Researcher: The target is a bacterial four helix bundle protein: MKELSFGFALRVVKLCRFLEKEKKEYVLSRQLLKSGTAIGALIREAQQAESRADFIHKLSIALKEAHETEYWIDLLYQSQLIEKKGYESIKSTKNRRDNG

The starting design is an antibody Fv: VH: QVQLVQSGAEVKKPGSSVKVSCKASGGSTEDDFIHWVRQAPGQGLEWMGIIFPVFLEHYYNQRFKGRVTITADESTSTAYMELSSLRSEDTAVYYCARHDLNSDDEPVLSVWGQGTLVTVSS VL: DIVMTQTPLSLSVTPGQPASISCRSSQSFLSKKRDTDVHWYLQKPGQSPQLLIYEVKSKASGVPDRFSGSGSGTDFTLKISRVEAEDVGVYYCMQDSPYFETFGQGTKLEIK

The two are predicted to dock like this:
Amino acid sequence: MKELSFGFALRVVKLCRFLEKEKKEYVLSRQLLKSGTAIGALIREAQQAESRADFIHKLSIALKEAHETEYWIDLLYQSQLIEKKGYESIKSTKNRRDNG
Amino acid sequence: QVQLVQSGAEVKKPGSSVKVSCKASGGSTEDDFIHWVRQAPGQGLEWMGIIFPVFLEHYYNQRFKGRVTITADESTSTAYMELSSLRSEDTAVYYCARHDLNSDDEPVLSVWGQGTLVTVSS
Amino acid sequence: DIVMTQTPLSLSVTPGQPASISCRSSQSFLSKKRDTDVHWYLQKPGQSPQLLIYEVKSKASGVPDRFSGSGSGTDFTLKISRVEAEDVGVYYCMQDSPYFETFGQGTKLEIK
């Protein structure tokens, strides 16, 4: 699980660099970077939770960040700032549900 | 209307393991926490652990740490609880219960499965 | 560890009369949070537990108005203004603690 969320964070970083370098898009890129990398960080915090309440809280925030990330990715695609191939690749990685 | 349907009753020998399933149906439960709670005959409720299937993250009651394994299969909307090294004291009804995130993220067990009787006898 | 102590453990009530069940925690919630995490469940004979009251006083969906919850700090109360035959079962308070969920030992409600 850690590896999947970290792998997603790396793909977000790469996408943000593309947006900055090739599309000169800095505002949406910053939002995507923040929300997209927060997911894995919060999951790591939940694994070291002090309590069940802390565990639930951290993962609930991680879920909200995942929904925000999906919103930014969808917005970037609908704004034609990313192509369908890249969109489908990053959406698949974020939405992957496996027991890895 | 979300429903939780559990696997059937089991009879087990001491030292073996049991794996109880909990399948969600009648709605989306992908954003919900699933809890496991047991009830020994004539006793109260004892919380065992929790899983968040979206991220496959779990948290166990320390009393069961090392013996309990909680997992989930997102493709079938099914959570599992496995208890190993069974003892006669583990004879109980095992429940799964759903934590409804729409209730302001409080750990409220709003929907319960029907229960699975596990009997451990020699 | 937080211990939730229920009183009484058994309650026999004439139909139409009120009932009151107390739940006391070993730790105060006021010094940590005002939004307490005490909940109430009813387990009818032969059934799974069902949520009645969450967060001290909020009624779950479909719960009749005769049920109410109150309390703060270490003391919490479930009240039934007029007990009906369908209210028979075991009532549990539950505290969501920083470490694990803690259920009270239960209060069995019977009809006289």

How does it sit on the target?

Modeller: The structures and the direction of every change in binding are computed predictions, none confirmed by measurement. Numbering is sequential along each chain, and binder residues are marked heavy or light.

Heavy Phe33, Ile50, Phe52 and Phe55 cover a hydrophobic helical face made of target Ile39, Ile43, Phe55, Ile56, Leu59, Ala62 and Leu63. Heavy Glu57 hydrogen-bonds to target Gln47. Target Arg52 rests against heavy Trp47 and Tyr59 and forms salt bridges with light Asp96 and Glu101.

Researcher: What happens with heavy F33Y and light F100Q together?

Modeller: Predicted affinity falls sharply. Heavy Phe33, in CDR-H1, lies against target Phe55, Ile56 and Leu59, while light Phe100 only grazes target Arg52. The variant has no reliable pose. A hydroxyl may be unwelcome in that hydrophobic patch, but either mutation could be responsible.

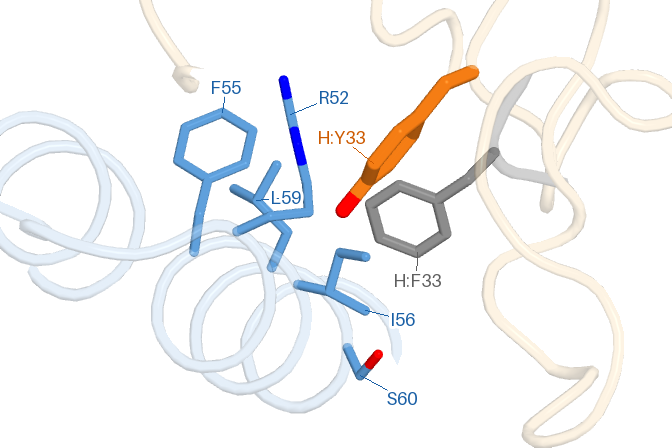
Heavy F33Y near target Phe55, Ile56 and Leu59, with the old side chain gray, the new one orange and target residues blue. Each close-up shows one of several predicted models, with close polar atoms joined by dashes; the text counts only contacts that most of the models share.

Researcher: And heavy F55I with light Y99L?

Modeller: Again, predicted affinity falls a long way. Heavy Phe55, in CDR-H2, spans target Ile39, Ile43, Ala62 and Leu63, whereas light Tyr99 just brushes target Ser51 and Arg52. Isoleucine may not fill the ring's space, though the mutations are not separated and the variant cannot be placed with confidence.

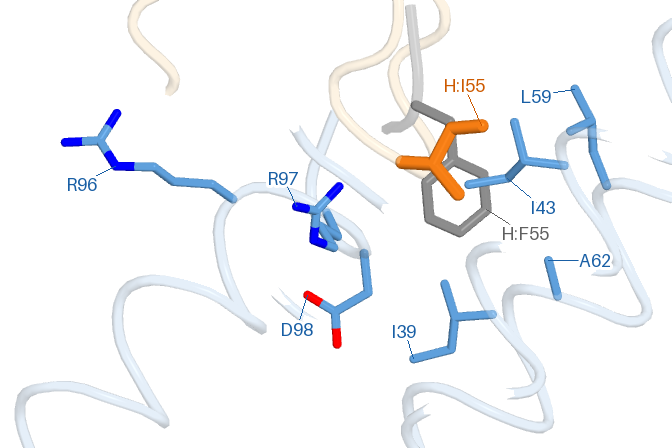
Heavy F55I near target Ile39, Ile43, Leu59 and Ala62.

Researcher: What about heavy V108Q?

Modeller: Predicted affinity is about level, so the starting design stays. The valine, in CDR-H3, has no lasting target contact, and glutamine adds a hydrogen bond to target Arg52. That bond may only repay the cost of shedding water.

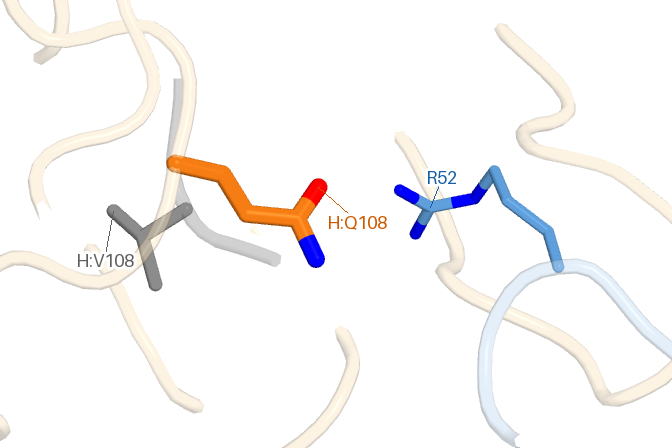
Heavy V108Q beside target Arg52.

Researcher: What does heavy D31E do?

Modeller: Predicted affinity rises, and this becomes the working design. The CDR-H1 residue keeps its contact with target Leu63 and gains a hydrogen bond to target His67. The extra methylene probably brings the carboxylate within reach.

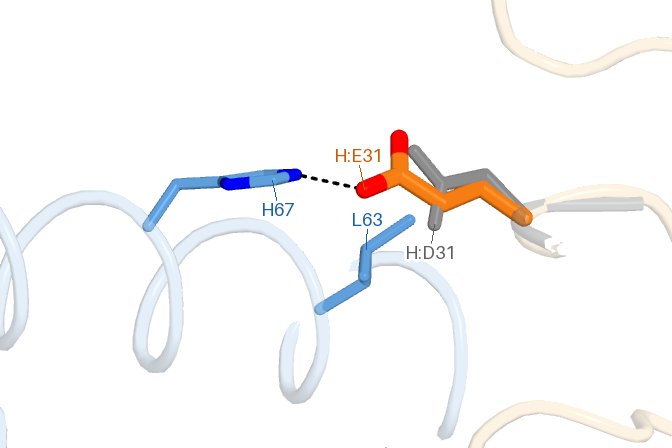
Heavy D31E beside target Leu63 and His67.

Researcher: How about heavy F52L with heavy V54R?

Modeller: The pair brings a rise in predicted affinity, and both join the working design. Heavy Leu52 covers target Leu59 and Leu63, as the phenylalanine does. Heavy Val54 touches target Asp98 and shares a backbone hydrogen bond with target Asn99; arginine instead lies against target Leu63 and forms a salt bridge with target Glu70. Heavy Glu31 also gains packing against target His67, and heavy Leu56 against target Arg97. Arginine's long stem and charged tip may suit the patch's rim, but neither mutation can take the credit alone.

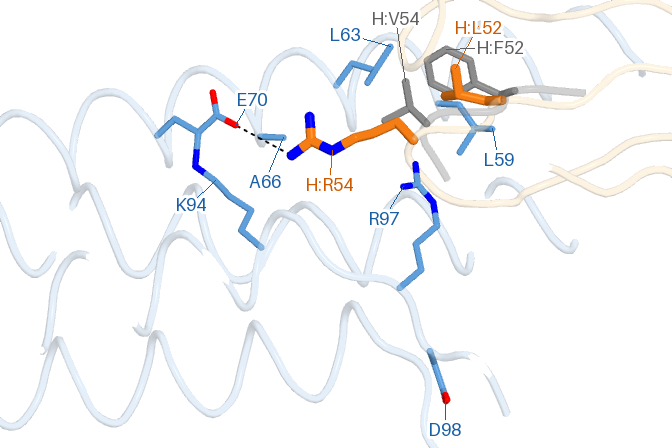
Heavy V54R and F52L near target Leu59, Leu63 and Glu70.

Researcher: And heavy F55D?

Modeller: Predicted affinity falls steeply. Aspartate replaces the ring that covers target Ile39, Ile43, Ala62 and Leu63, and no dependable pose emerges. This time the mutation stands alone, and the likely cost is lost packing plus a charge on a nonpolar surface.

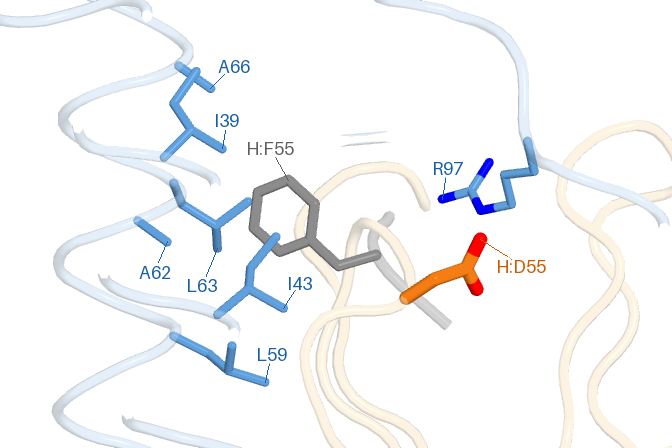
Heavy F55D, overlaid on the earlier pose, near target Ile39, Ile43, Ala62 and Leu63.

Researcher: What comes of light E101Q?

Modeller: Predicted affinity hardly moves, and the glutamate stays. Glutamine at this CDR-L3 position still lies against target Arg52 but gives up the salt bridge. In this setting the bridge seems to add little.

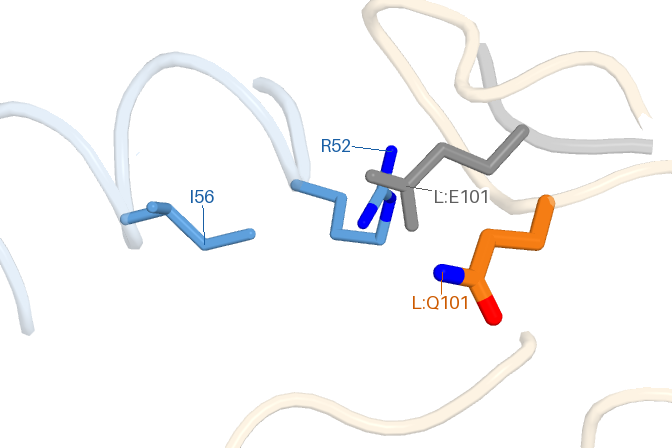
Light E101Q near target Arg52 and Ile56.

Researcher: And heavy E57I?

Modeller: Here predicted affinity falls. Isoleucine retains this CDR-H2 position's contacts with target Ile43, Gln47, Phe55 and Leu59, but cannot hydrogen-bond to Gln47. That loss seems to outweigh gains elsewhere, including a backbone hydrogen bond between light Tyr99 and target Arg52.

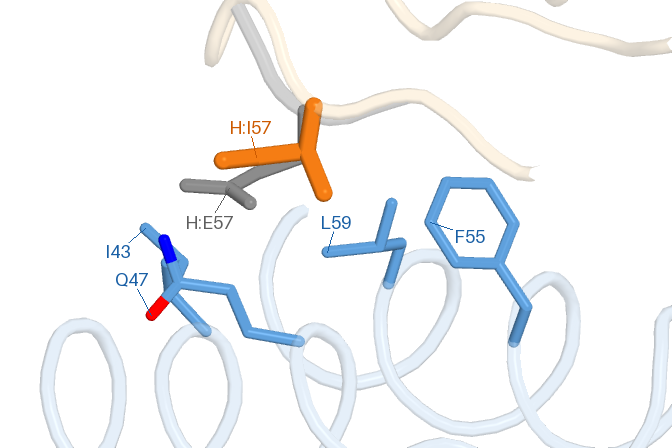
Heavy E57I among target Ile43, Gln47, Phe55 and Leu59.

Researcher: What about light P98G with light E101D?

Modeller: Predicted affinity rises, and the working design takes both. Light position 98 only skims the target around Ser51, as proline or glycine. Light Asp101 keeps the salt bridge to target Arg52 without the glutamate's packing, while heavy His35, heavy Ile50 and light Asp96 now close against that arginine. A shorter acid and a more flexible loop may let it settle more snugly, though their shares are unclear.

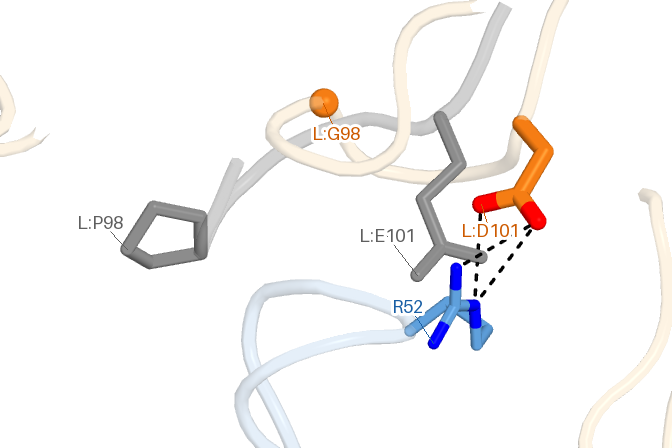
Light P98G and E101D around target Arg52, with the old binder overlaid on the new pose.

Researcher: How does heavy H99Y fare?

Modeller: Its predicted affinity falls. Both side chains, in CDR-H3, contact target Ile56. Tyrosine adds a hydrogen bond to target Arg52, and light Asp96 and Gly98 gain backbone hydrogen bonds to it too. These contacts do not explain the fall.

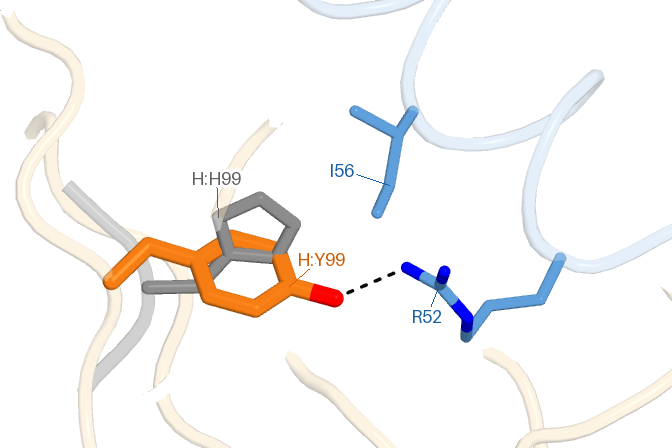
Heavy H99Y beside target Arg52 and Ile56.

Researcher: And light D101Q?

Modeller: Predicted affinity falls, so the aspartate stays. Glutamine touches target Arg52 without a salt bridge, and heavy His35 and Ile50 lose their contacts with it. Since glutamine roughly matches glutamate in the earlier setting, aspartate's advantage probably involves its short length and the packing it allows, beyond charge alone.

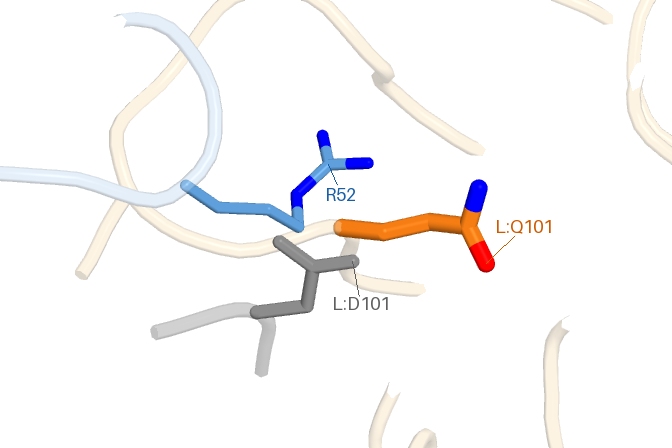
Light D101Q beside target Arg52.

Researcher: What happens with heavy F33R and heavy L56K?

Modeller: There is a large fall in predicted affinity, with no trustworthy pose. Heavy Phe33 covers target Phe55, Ile56 and Leu59, while heavy Leu56 meets Asn99 in a target loop. A charge on the hydrophobic face is a plausible cause, but the lysine may contribute.

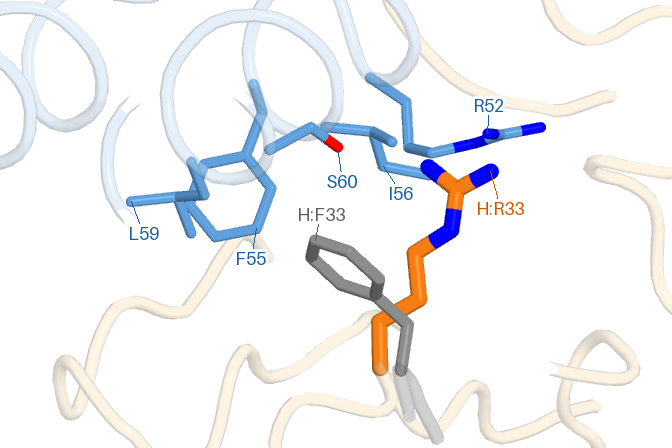
Heavy F33R, overlaid on the earlier pose, near target Phe55, Ile56 and Leu59.

Researcher: And heavy P53E with heavy Y59R?

Modeller: Predicted affinity falls with this CDR-H2 pair. Heavy position 53 makes no consistent contact either way. Heavy Tyr59 lies along target Ser51, Arg52 and Phe55; arginine keeps only the Phe55 packing and hydrogen-bonds to the target backbone at Ala49 and Ser51. Heavy Ile50 also loses touch with target Arg52. The new bonds may not repay the lost packing, or removing the proline may loosen the loop.

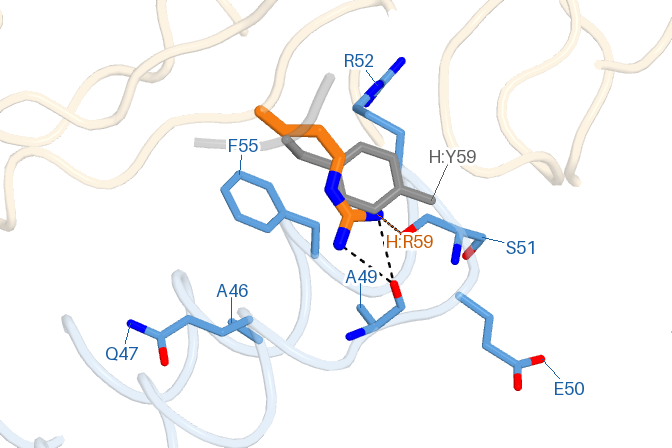
Heavy Y59R near target Ala49, Ser51, Arg52 and Phe55.

Researcher: What does heavy F33D do?

Modeller: Predicted affinity falls by a wide margin. Where the ring covers target Phe55, Ile56 and Leu59, aspartate scarcely reaches Ile56. The pose shifts: heavy Leu52 and Phe55 pick up target Ile56, and heavy Glu31 loses target Leu63 and His67. This single mutation suggests that heavy Phe33 holds the interface in position.

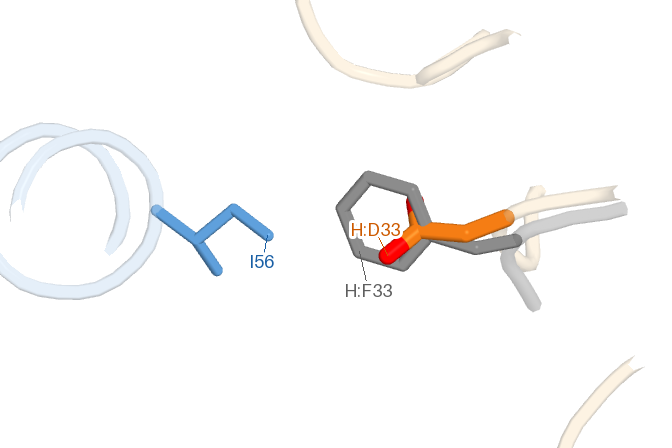
Heavy F33D near target Ile56, with the old binder overlaid on the new pose.

Researcher: How about heavy L101A?

Modeller: Predicted affinity is essentially unchanged, and the leucine stays. In CDR-H3 it grazes target Ile56 and Ser60, and alanine is just as loosely in touch with target Ser60 and Leu63. There appears to be little packing to lose.

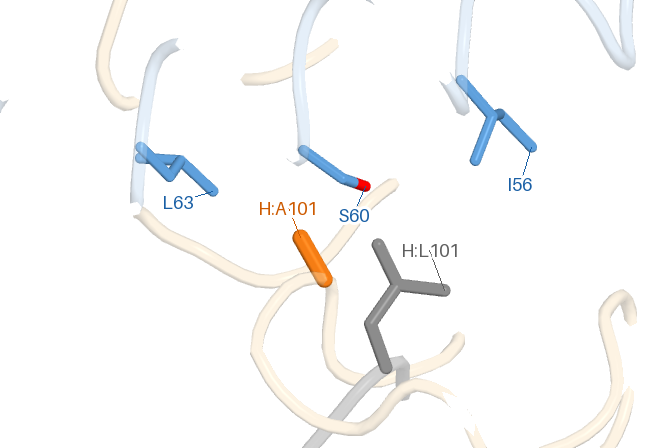
Heavy L101A near target Ile56, Ser60 and Leu63.

Researcher: And light S97N?

Modeller: Predicted affinity holds about steady, leaving the working design as it is. Either small polar residue at this CDR-L3 position merely brushes target Ser51, which probably explains the indifference.

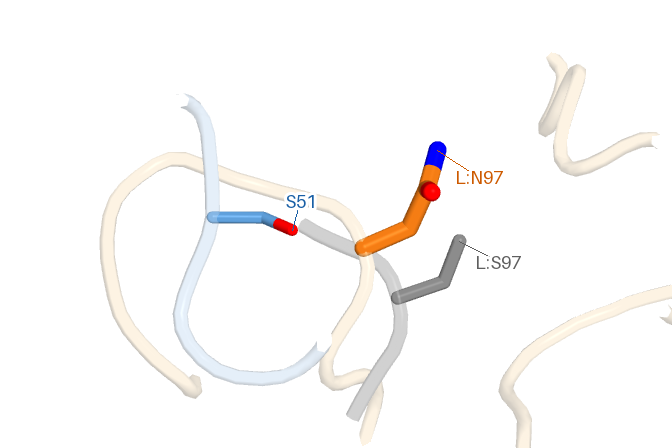
Light S97N beside target Ser51.

Researcher: Which design comes out best overall?

Modeller: The one carrying heavy D31E, F52L and V54R with light P98G and E101D. Its modelled interface is confident, and its predicted affinity is far above the starting design's: VH: QVQLVQSGAEVKKPGSSVKVSCKASGGSTEEDFIHWVRQAPGQGLEWMGIILPRFLEHYYNQRFKGRVTITADESTSTAYMELSSLRSEDTAVYYCARHDLNSDDEPVLSVWGQGTLVTVSS VL: DIVMTQTPLSLSVTPGQPASISCRSSQSFLSKKRDTDVHWYLQKPGQSPQLLIYEVKSKASGVPDRFSGSGSGTDFTLKISRVEAEDVGVYYCMQDSGYFDTFGQGTKLEIK

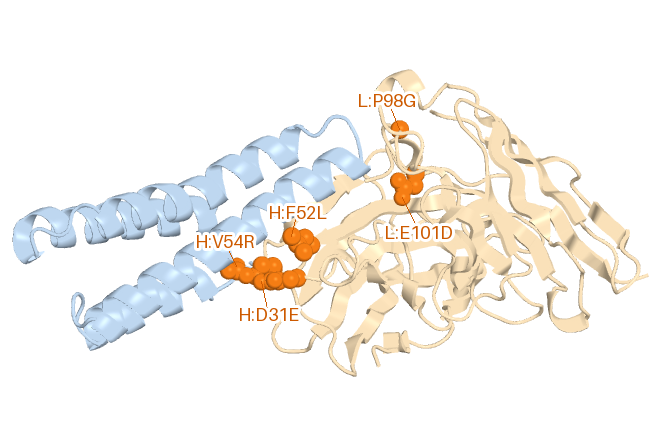
The final complex, with the target pale blue, the binder pale orange and side chains that differ from the start as orange spheres.

Researcher: So what does this target want from a binder?

Modeller: The predictions favor phenylalanines at heavy 33 and 55, covering the target's hydrophobic face from Ile39 and Ile43 across to Ile56, Leu59 and Leu63. At the rim, they favor glutamates at heavy 31 and 57, reaching target His67 and Gln47. Heavy Leu52 and Arg54 are favored as a pair, although the salt bridge to target Glu70 is absent from the final model.

Target Arg52 is best served by a snug, acidic pocket: light Asp96 and the short light Asp101, introduced together with light Gly98, and walls of heavy His35, Trp47, Ile50 and Tyr59.

The predictions argue against putting charge in place of either central ring, against isoleucine at heavy 57 and against tyrosine at heavy 99. An added hydrogen bond does not by itself raise predicted affinity, and the mutations at the lightly touching heavy 101 and light 97 leave it about where it is.